# Side-chain swaps in an antibody Fv against an archaeal cofactor biosynthesis protein

The target is a dinitrogenase iron-molybdenum cofactor biosynthesis domain-containing protein from a Hadesarchaea archaeon: MRRERRRYIVVRFEHGGIVKRVGERSGCEVSVVRELQPDGLVLGCRHTDLPKVREALKELGVEVLGVSGTIRKAVRKFWSGNAGK

The starting antibody Fv is: VH: DVQLQESGPSLVKPSQTLSLTCSVTGDSVTRRGWSWIRKFPGNRLEYMGYVLRSGSTYYNPSLKSRISITRDTSKNQYYLDLNSVTTEDTATYYCANSILSYWGQGTLVTVSA VL: DIVLTQSPATLSVTPGNSVSLSCRASQSILINLHWYQQKSHESPRLLIKFASSLASGIPSRFSGSGSGTDFTLSINSVETEDFGMYFCQQNYDDNTTFGGGTKLEIK

Structure prediction before any mutation:
Amino acid sequence: MRRERRRYIVVRFEHGGIVKRVGERSGCEVSVVRELQPDGLVLGCRHTDLPKVREALKELGVEVLGVSGTIRKAVRKFWSGNAGK
Amino acid sequence: DVQLQESGPSLVKPSQTLSLTCSVTGDSVTRRGWSWIRKFPGNRLEYMGYVLRSGSTYYNPSLKSRISITRDTSKNQYYLDLNSVTTEDTATYYCANSILSYWGQGTLVTVSA
Amino acid sequence: DIVLTQSPATLSVTPGNSVSLSCRASQSILINLHWYQQKSHESPRLLIKFASSLASGIPSRFSGSGSGTDFTLSINSVETEDFGMYFCQQNYDDNTTFGGGTKLEIK
């Protein structure tokens, strides 16, 4: 079985409805893969879905801090570096 | 850490506007989204709405047109206004952050003639 | 609206025994379900985030499981301080809703 490569999107989590609305607006499967303190999430999607998911997040006004191919790199680059924000 | 405290009247007459204040300490009111929740007699909880860091708001459709949530950065406070109250609005009102991880102590508001 | 149905309405337990509380959603909410405890004269306290993640400062005797529509809060070896109301809450859609609650009381 071939595995689809994934992308991990760090977002600010300020309100409910993000996962549902991103899924509906993008037509793509989007998952919560990690919770970040105090108010962040890491969302996961297939790398081929990333453009649709990013556009959906933009249209919904969700703050995207960054995208990476691994969860560890996503958190290190886009969450840990924003300490005291 | 973050602390939230509700203040305002405990008794409001029908048809009036219920106005409550949430005082935020330990964080800036502009650094998070903030919300109001109420608990009716009988232990039913209702999420009323929120204001985000951007100033954008969301209101529960059941309260649409009657509710307003606003902020005052100089006082580090945010507010609930609920218009045209009836006895059905009697509840304990809580302030909280928008993702409900920090809660105030709650304040009972009775709507009675 | 997404309706959350909690059962049982009241659960009587002898301290030291384990219990499970149920929350069922009217449609799939994936893992966007959170659990709160509210003791008498206190505000709600977050216990579990995203179905199964223990909130900071919460004892490990609390755990959560489930996804989609069926969710469970488990308390292993109930302590006397655990009595009170337990609510589930979903934030899958914009209109956040709560379950009706389960009262945990001493048997």
């Amino acid at each position: 079985m071939r595995r689809e490569r994934r992308r991990y999107i760090v977002v600010r989590f300020e309100h409910g409805g993000i996962v549902k609305r991103v899924g509906e607006r993008s037509g793509c499967e989007v998952s919560v893969v990690r919770e970040l303190q105090p108010d962040g999430l890491v969302l996961g999607c297939r790398h081929t879905d990333l453009p649709k998911v990013r556009e959906a997040l933009k249209e919904l006004g969700v703050e995207v801090l960054g995208v990476s191919g691994t969860i560890r790199k996503a958190v290190r680059k886009f969450w840990s570096g924003n300490a005291g924000k | 850490d973050v602390q939230l405290q509700e203040s305002g009247p405990s008794l409001v007459k029908p048809s009036q506007t219920l106005s409550l204040t949430c005082s935020v300490t330990g964080d800036s009111v502009t650094r998070r989204g903030w919300s109001w929740i109420r608990k009716f007699p009988g232990n039913r909880l209702e999420y009323m709405g929120y204001v985000l860091r951007s100033g954008s708001t969301y209101y529960n459709p059941s309260l649409k047109s009657r509710i307003s949530i606003t902020r005052d950065t100089s006082k580090n406070q945010y507010y609930l206004d609920l218009n045209s109250v009836t006895t059905e609005d009697t509840a304990t009102y809580y302030c909280a952050n928008s993702i409900l991880s920090y809660w105030g102590q709650g304040t009972l508001v009775t709507v009675s003639a | 609206d997404i309706v959350l149905t909690q059962s049982p309405a009241t659960l009587s337990v002898t301290p030291g025994n384990s219990v499970s509380l149920s929350c069922r959603a009217s449609q799939s909410i994936l893992i966007n379900l959170h659990w709160y405890q509210q003791k008498s004269h206190e505000s709600p306290r977050l216990l579990i985030k995203f179905a199964s993640s223990l909130a900071s400062g919460i004892p490990s005797r609390f755990s959560g499981s489930g996804s989609g529509t069926d969710f469970t809060l488990s308390i292993n070896s109930v302590e006397t301080e655990d009595f009170g109301m337990y609510f589930c809450q979903q934030n899958y859609d914009d209109n956040t809703t709560f379950g009706g609650g389960t009262k945990l009381e001493i048997k």

The site spans target residues R12–R21, running from a strand through a loop into a helix, and neighbouring strands and a loop between V30 and L41. Heavy- and light-chain residues carry the prefixes H: and L:, target residues carry none, and numbering is sequential along each chain. All structures and binding effects here are computational judgements from a structure prediction model, not measurements. Each design is built on, and compared with, the best one so far, called the baseline.

## Design 1: H:G33D

H:G33, in CDR-H1, only grazes E14. Swapping it for aspartate is predicted to be highly damaging. The complex cannot be modelled reliably, perhaps because this arrangement leaves little room for another carboxylate beside E14.

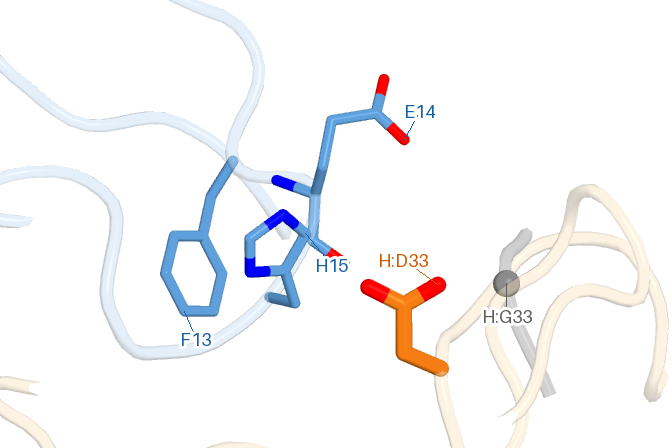
H:G33D near F13, E14 and H15, with the old side chain gray, the new one orange and target residues blue. Here and below, any dashes link polar atoms that lie close in one sampled model; only those that persist from model to model count as bonds in the text.

## Design 2: L:D93R

L:D93, in CDR-L3, lies against K20 and forms a salt bridge with it. With arginine here, predicted affinity decreases sharply. No dependable pose emerges, plausibly because attraction to the lysine becomes repulsion.

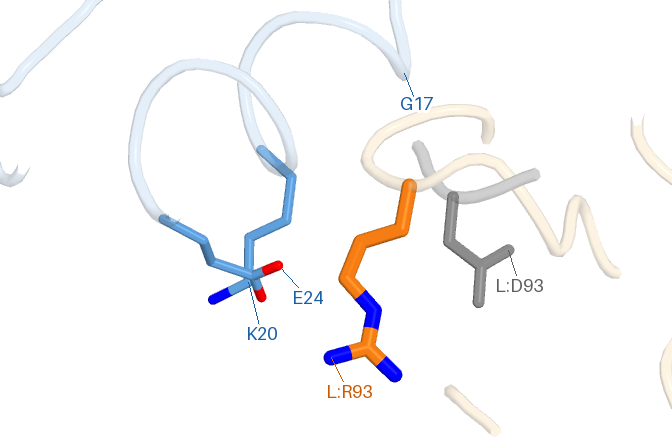
L:D93R with G17, K20 and E24.

## Design 3: L:Y92T

The neighbouring L:Y92 also rests on K20. Predicted binding is far weaker with threonine. The binder's placement becomes uncertain; a short, branched side chain probably cannot cover the lysine as a ring does.

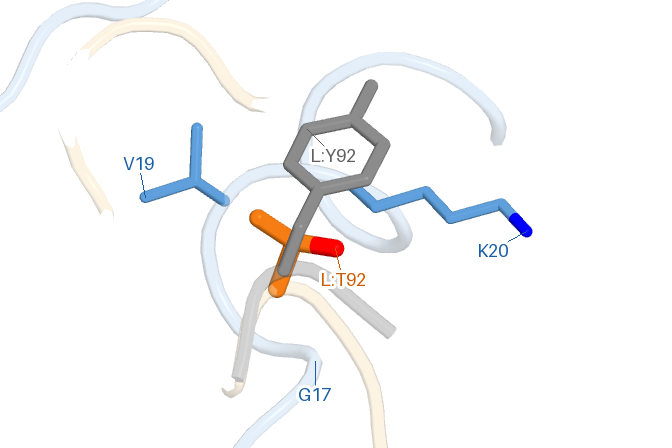
L:Y92T, overlaid on the baseline pose, with G17, V19 and K20.

## Design 4: H:I99S

H:I99, in CDR-H3, packs against F13 and E14. Serine is predicted to be strongly deleterious. The model finds no convincing pose, suggesting that this position needs more bulk.

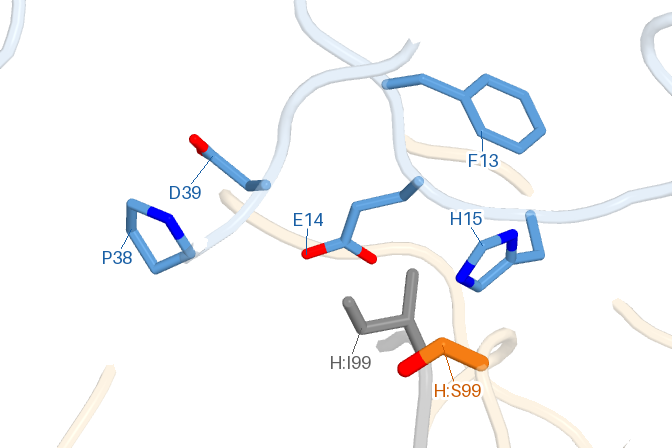
H:I99S with F13, E14, H15, P38 and D39.

## Design 5: L:Y92W

This swap enlarges the ring that L:Y92 lays on K20. Predicted affinity is lower, and the starting design remains the baseline. Tryptophan touches both V19 and K20, but the binder shifts. H:R32 and H:R53 gain contacts along Q37–D39, while H:I99 leaves F13 and E14 and H:R53 loses its salt bridge to E63. Those losses may outweigh the gains.

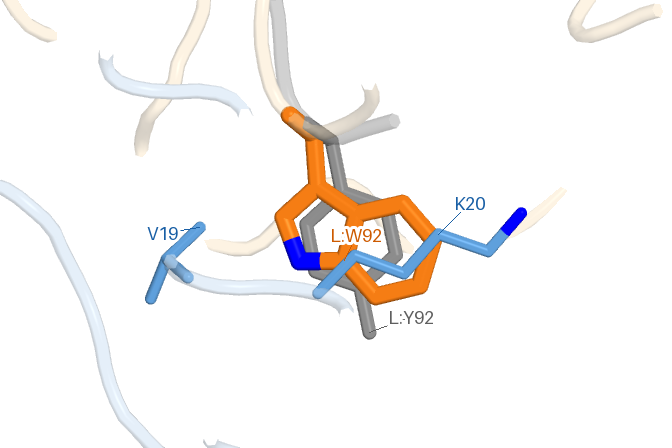
L:Y92W with V19 and K20, the old binder overlaid on the new pose.

## Design 6: H:S98A, H:I99R, L:N91S and L:D94R

In CDR-H3, H:S98 hydrogen-bonds to the E14 backbone and H:I99 contacts F13 and E14. In CDR-L3, L:N91 touches G16 and makes a backbone hydrogen bond with G17, while L:D94 forms a salt bridge with R21. Together, the four swaps are predicted to be advantageous, and this design becomes the baseline.

In a shifted pose, H:R99 lies along E35 and hydrogen-bonds to the backbone of E14, L36 and G40. H:A98 only brushes E14 and H15, L:S91 keeps the G17 bond, and L:R94 rests against R21 despite their like charges. H:R53 trades its salt bridges with E14 and E63 for one with D39. Arginine's reach and hydrogen-bond donors may suit the backbone carbonyls around H:99, but no single swap can be credited.

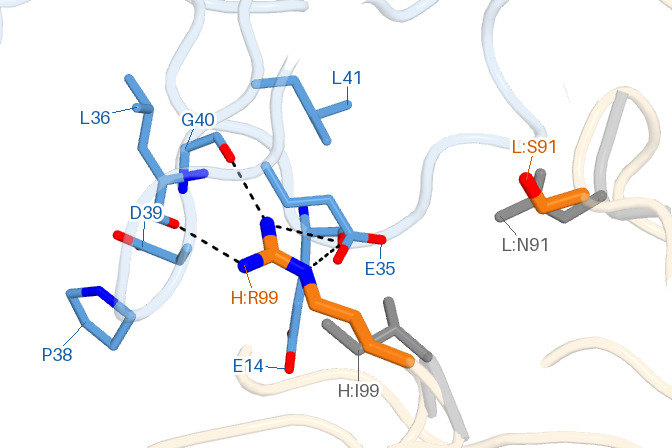
H:I99R and L:N91S with E14 and E35–L41, the old binder overlaid on the new pose.

## Design 7: L:L30Q

L:L30, in CDR-L1, now touches E29 and S31. Predicted affinity increases with glutamine, which is carried forward. It keeps the S31 contact and hydrogen-bonds to the V30 backbone, while H:R99 gains packing against E14. An amide probably suits this strand because it can satisfy a backbone group that leucine cannot.

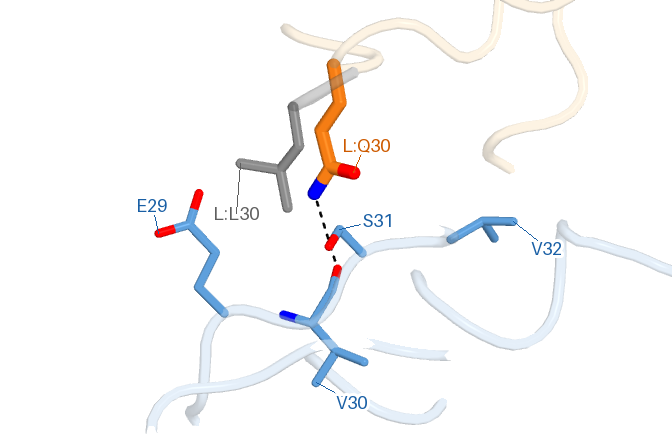
L:L30Q beside E29, V30, S31 and V32.

## Design 8: L:F50N

L:F50, in CDR-L2, covers V32 and E35. Predicted binding is weaker with asparagine. The smaller residue hardly reaches E35, and both H:R99 and L:K49 lose their salt bridges to that glutamate, although H:R99 gains contacts with F13 and D39. The ring may both bury V32 and hold E35 in place.

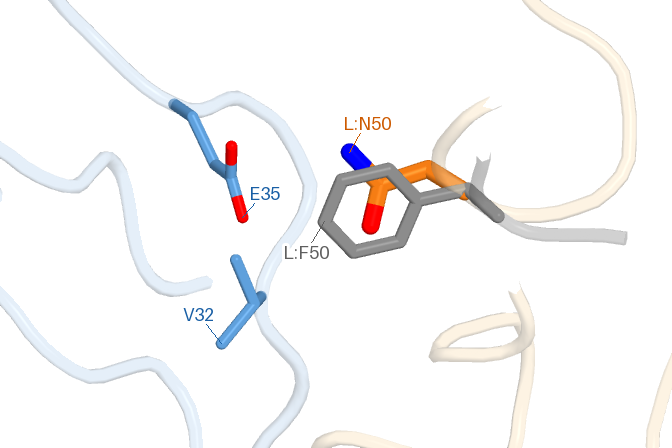
L:F50N with V32 and E35.

## Design 9: L:Y92W

Tryptophan is tried in the current baseline, where L:Y92 contacts both V19 and K20. The swap is predicted to be deleterious. The larger ring touches the same residues, so the contacts do not explain the decline.

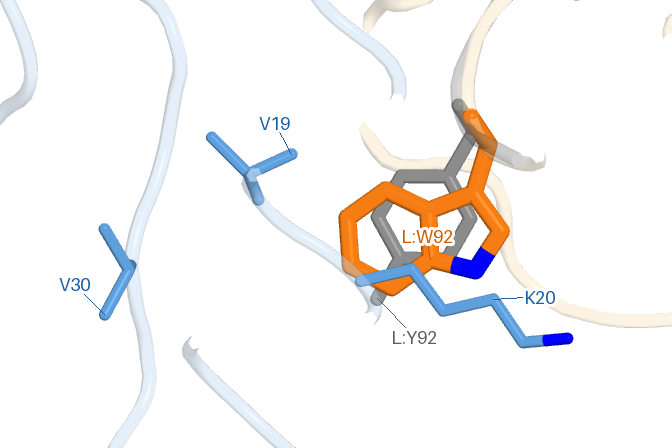
L:Y92W with V19, K20 and V30.

## Design 10: L:D93H

Histidine replaces L:D93, the salt-bridge partner of K20. Predicted affinity falls steeply. No reliable pose is found. Since histidine is mostly uncharged, this result and design 2 suggest that losing the negative charge is itself costly.

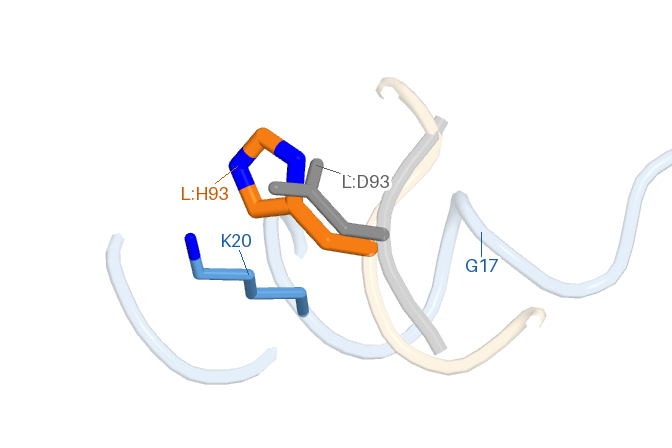
L:D93H, overlaid on the baseline pose, with G17 and K20.

## Design 11: L:Y92T

Threonine now replaces the L:Y92 ring that spans V19 and K20. This is predicted to be severely damaging. A backbone hydrogen bond to K20 takes the place of the packing; elsewhere, L:F50 gains R34 and H:R99 loses its salt bridge to E35. The new bond apparently cannot compensate for the lost surface.

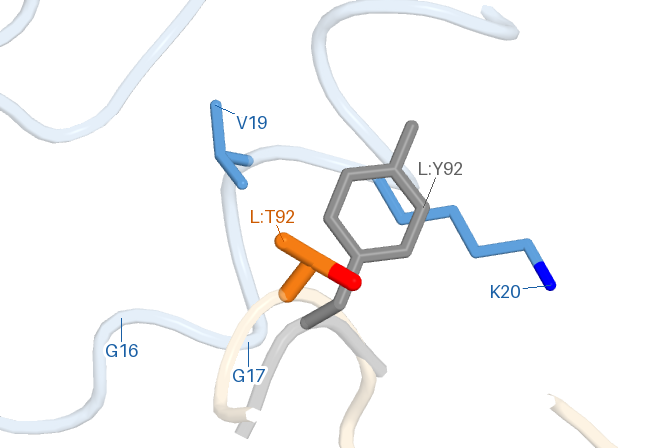
L:Y92T with G16, G17, V19 and K20.

## Design 12: H:G33D

In the current baseline, H:G33 hydrogen-bonds to E14 through its backbone. Aspartate is predicted to be beneficial, and this design becomes the baseline.

H:D33 keeps the bond and packs against E14 despite their shared charge. The adjacent H:R32 gains a salt bridge to E14 and a hydrogen bond to the P38 backbone, while H:L52 loses its packing and H:R53 its backbone bond with E14. The aspartate may help position H:R32, whose charge would offset the repulsion. The contrast with design 1 suggests that the swap depends on the changes retained since then.

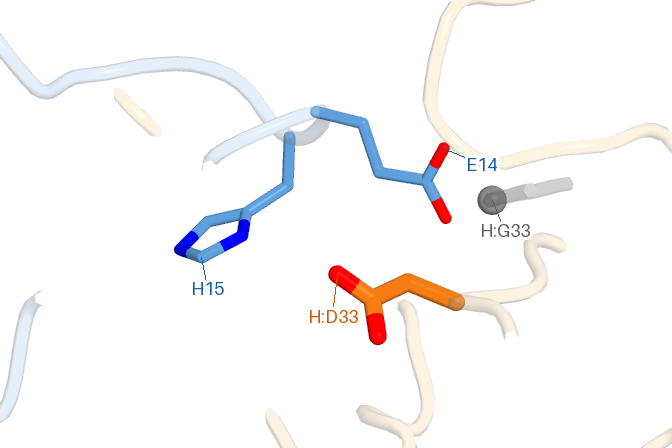
H:G33D with E14 and H15.

## Design 13: H:R99S, L:K49E, L:Y92L and L:R94Q

H:R99 now hydrogen-bonds to the backbone of F13, E14, L36, P38 and G40. It and the framework residue L:K49 both form salt bridges with E35, while L:Y92 covers V19 and K20 and L:R94 touches R21. With all four swapped, predicted binding is much weaker. No trustworthy pose remains. Removing both positive partners of E35 and placing an acid nearby is a plausible cause, but the individual effects cannot be separated.

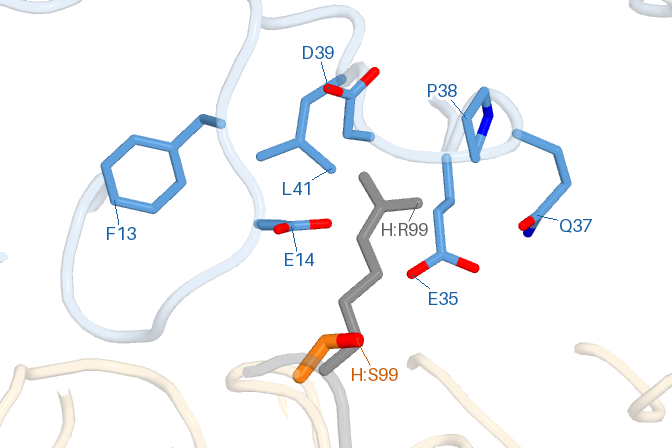
H:R99S, overlaid on the baseline pose, with F13, E14, E35, Q37, P38, D39 and L41.

## Design 14: L:R94E

L:R94 lies against the like-charged R21, and glutamate reverses its charge. Predicted affinity decreases. L:E94 does form a salt bridge with R21, alongside small changes in hydrogen bonding at H:R99 and L:Y92. These contacts leave the loss unexplained, and show that a new charge pair need not improve a design.

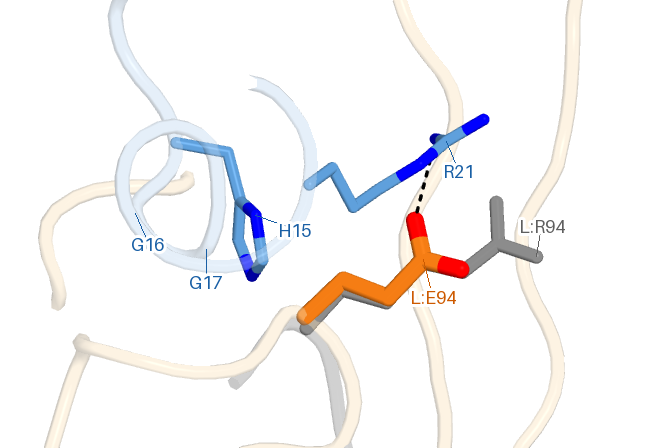
L:R94E with H15, G16, G17 and R21.

## Design 15: H:R99L

Leucine alone replaces H:R99, which links E35 to the surrounding target backbone. The swap is predicted to be strongly deleterious. H:L99 packs against F13, E14, H15 and D39 and keeps the backbone bond to E14, but the side-chain hydrogen bonds and salt bridge vanish. H:R32 also loses P38. Nonpolar bulk apparently cannot replace the arginine's polar network.

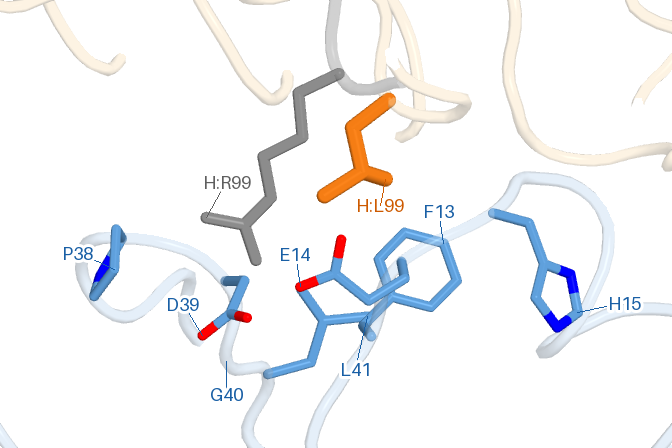
H:R99L with F13, E14, H15 and P38–L41.

## Design 16: L:Y92V

Valine puts a small hydrophobic group where L:Y92 covers V19 and K20. Predicted affinity is far lower. It makes only glancing contact with G17, V19 and K20. Valine and threonine both fare worse than tryptophan, suggesting a need for a broad aromatic face, with tyrosine the best fit tried.

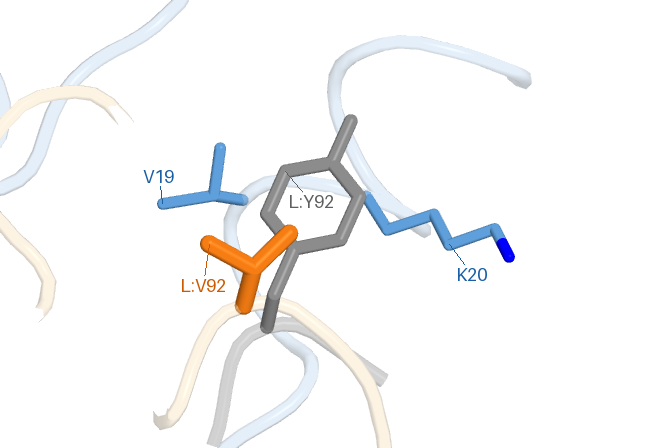
L:Y92V with V19 and K20.

## Design 17: H:D33A, H:R99G, L:S91N and L:R94D

H:D33 contacts E14, H:R99 binds E35 and the nearby backbone, L:S91 bonds to G17, and L:R94 touches R21. The combined swaps are predicted to be highly damaging. The pose shifts, H:A33 and H:G99 scarcely reach E14, and H:R32 loses its packing on E14 and P38. L:N91 keeps the G17 bond and L:D94 restores the salt bridge to R21. Losing H:R99 probably contributes, given design 15, though the other swaps may too.

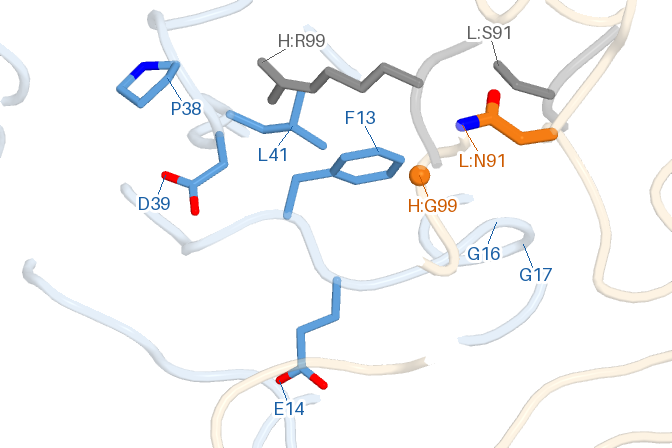
H:R99G and L:S91N with F13, E14, G16, G17, P38, D39 and L41.

## The best design and what the target favors

Design 12 is the best overall, with a confidently modelled interface and far stronger predicted binding than the start. It carries H:G33D, H:S98A, H:I99R, L:L30Q, L:N91S and L:D94R.

Its sequence is: VH: DVQLQESGPSLVKPSQTLSLTCSVTGDSVTRRDWSWIRKFPGNRLEYMGYVLRSGSTYYNPSLKSRISITRDTSKNQYYLDLNSVTTEDTATYYCANARLSYWGQGTLVTVSA VL: DIVLTQSPATLSVTPGNSVSLSCRASQSIQINLHWYQQKSHESPRLLIKFASSLASGIPSRFSGSGSGTDFTLSINSVETEDFGMYFCQQSYDRNTTFGGGTKLEIK

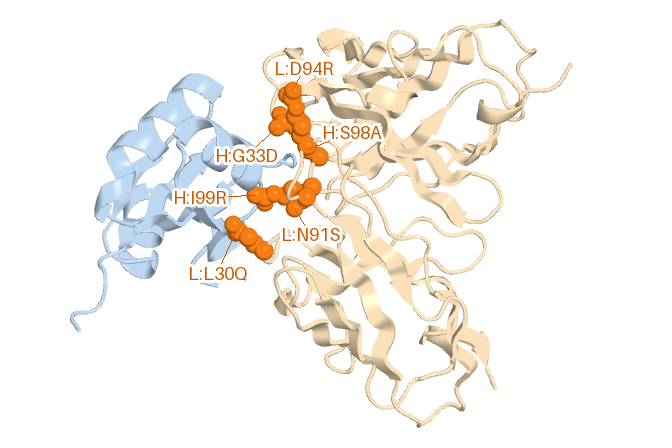
The final complex, with the target pale blue, the binder pale orange and side chains that differ from the start as orange spheres.

The predictions favor positive residues around the acidic patch of E14, E35 and D39. Arginine at H:99 reaches both E35 and the target backbone, supported by H:R32, H:R53 and L:K49. Aspartate at H:33 is favored only in the later background. Along the V30–V32 strand, the preferred residues are a hydrogen-bonding glutamine at L:30 and an aromatic phenylalanine at L:50. At the helix, they are tyrosine at L:92, over V19 and K20, and aspartate at L:93, paired with K20.

The predictions argue against small or purely nonpolar residues at H:99, a small polar residue at L:50, shrinking or enlarging L:Y92, and removing the charge of L:D93. They also caution against choosing by charge alone, since arginine at L:94 is preferred to glutamate even beside R21.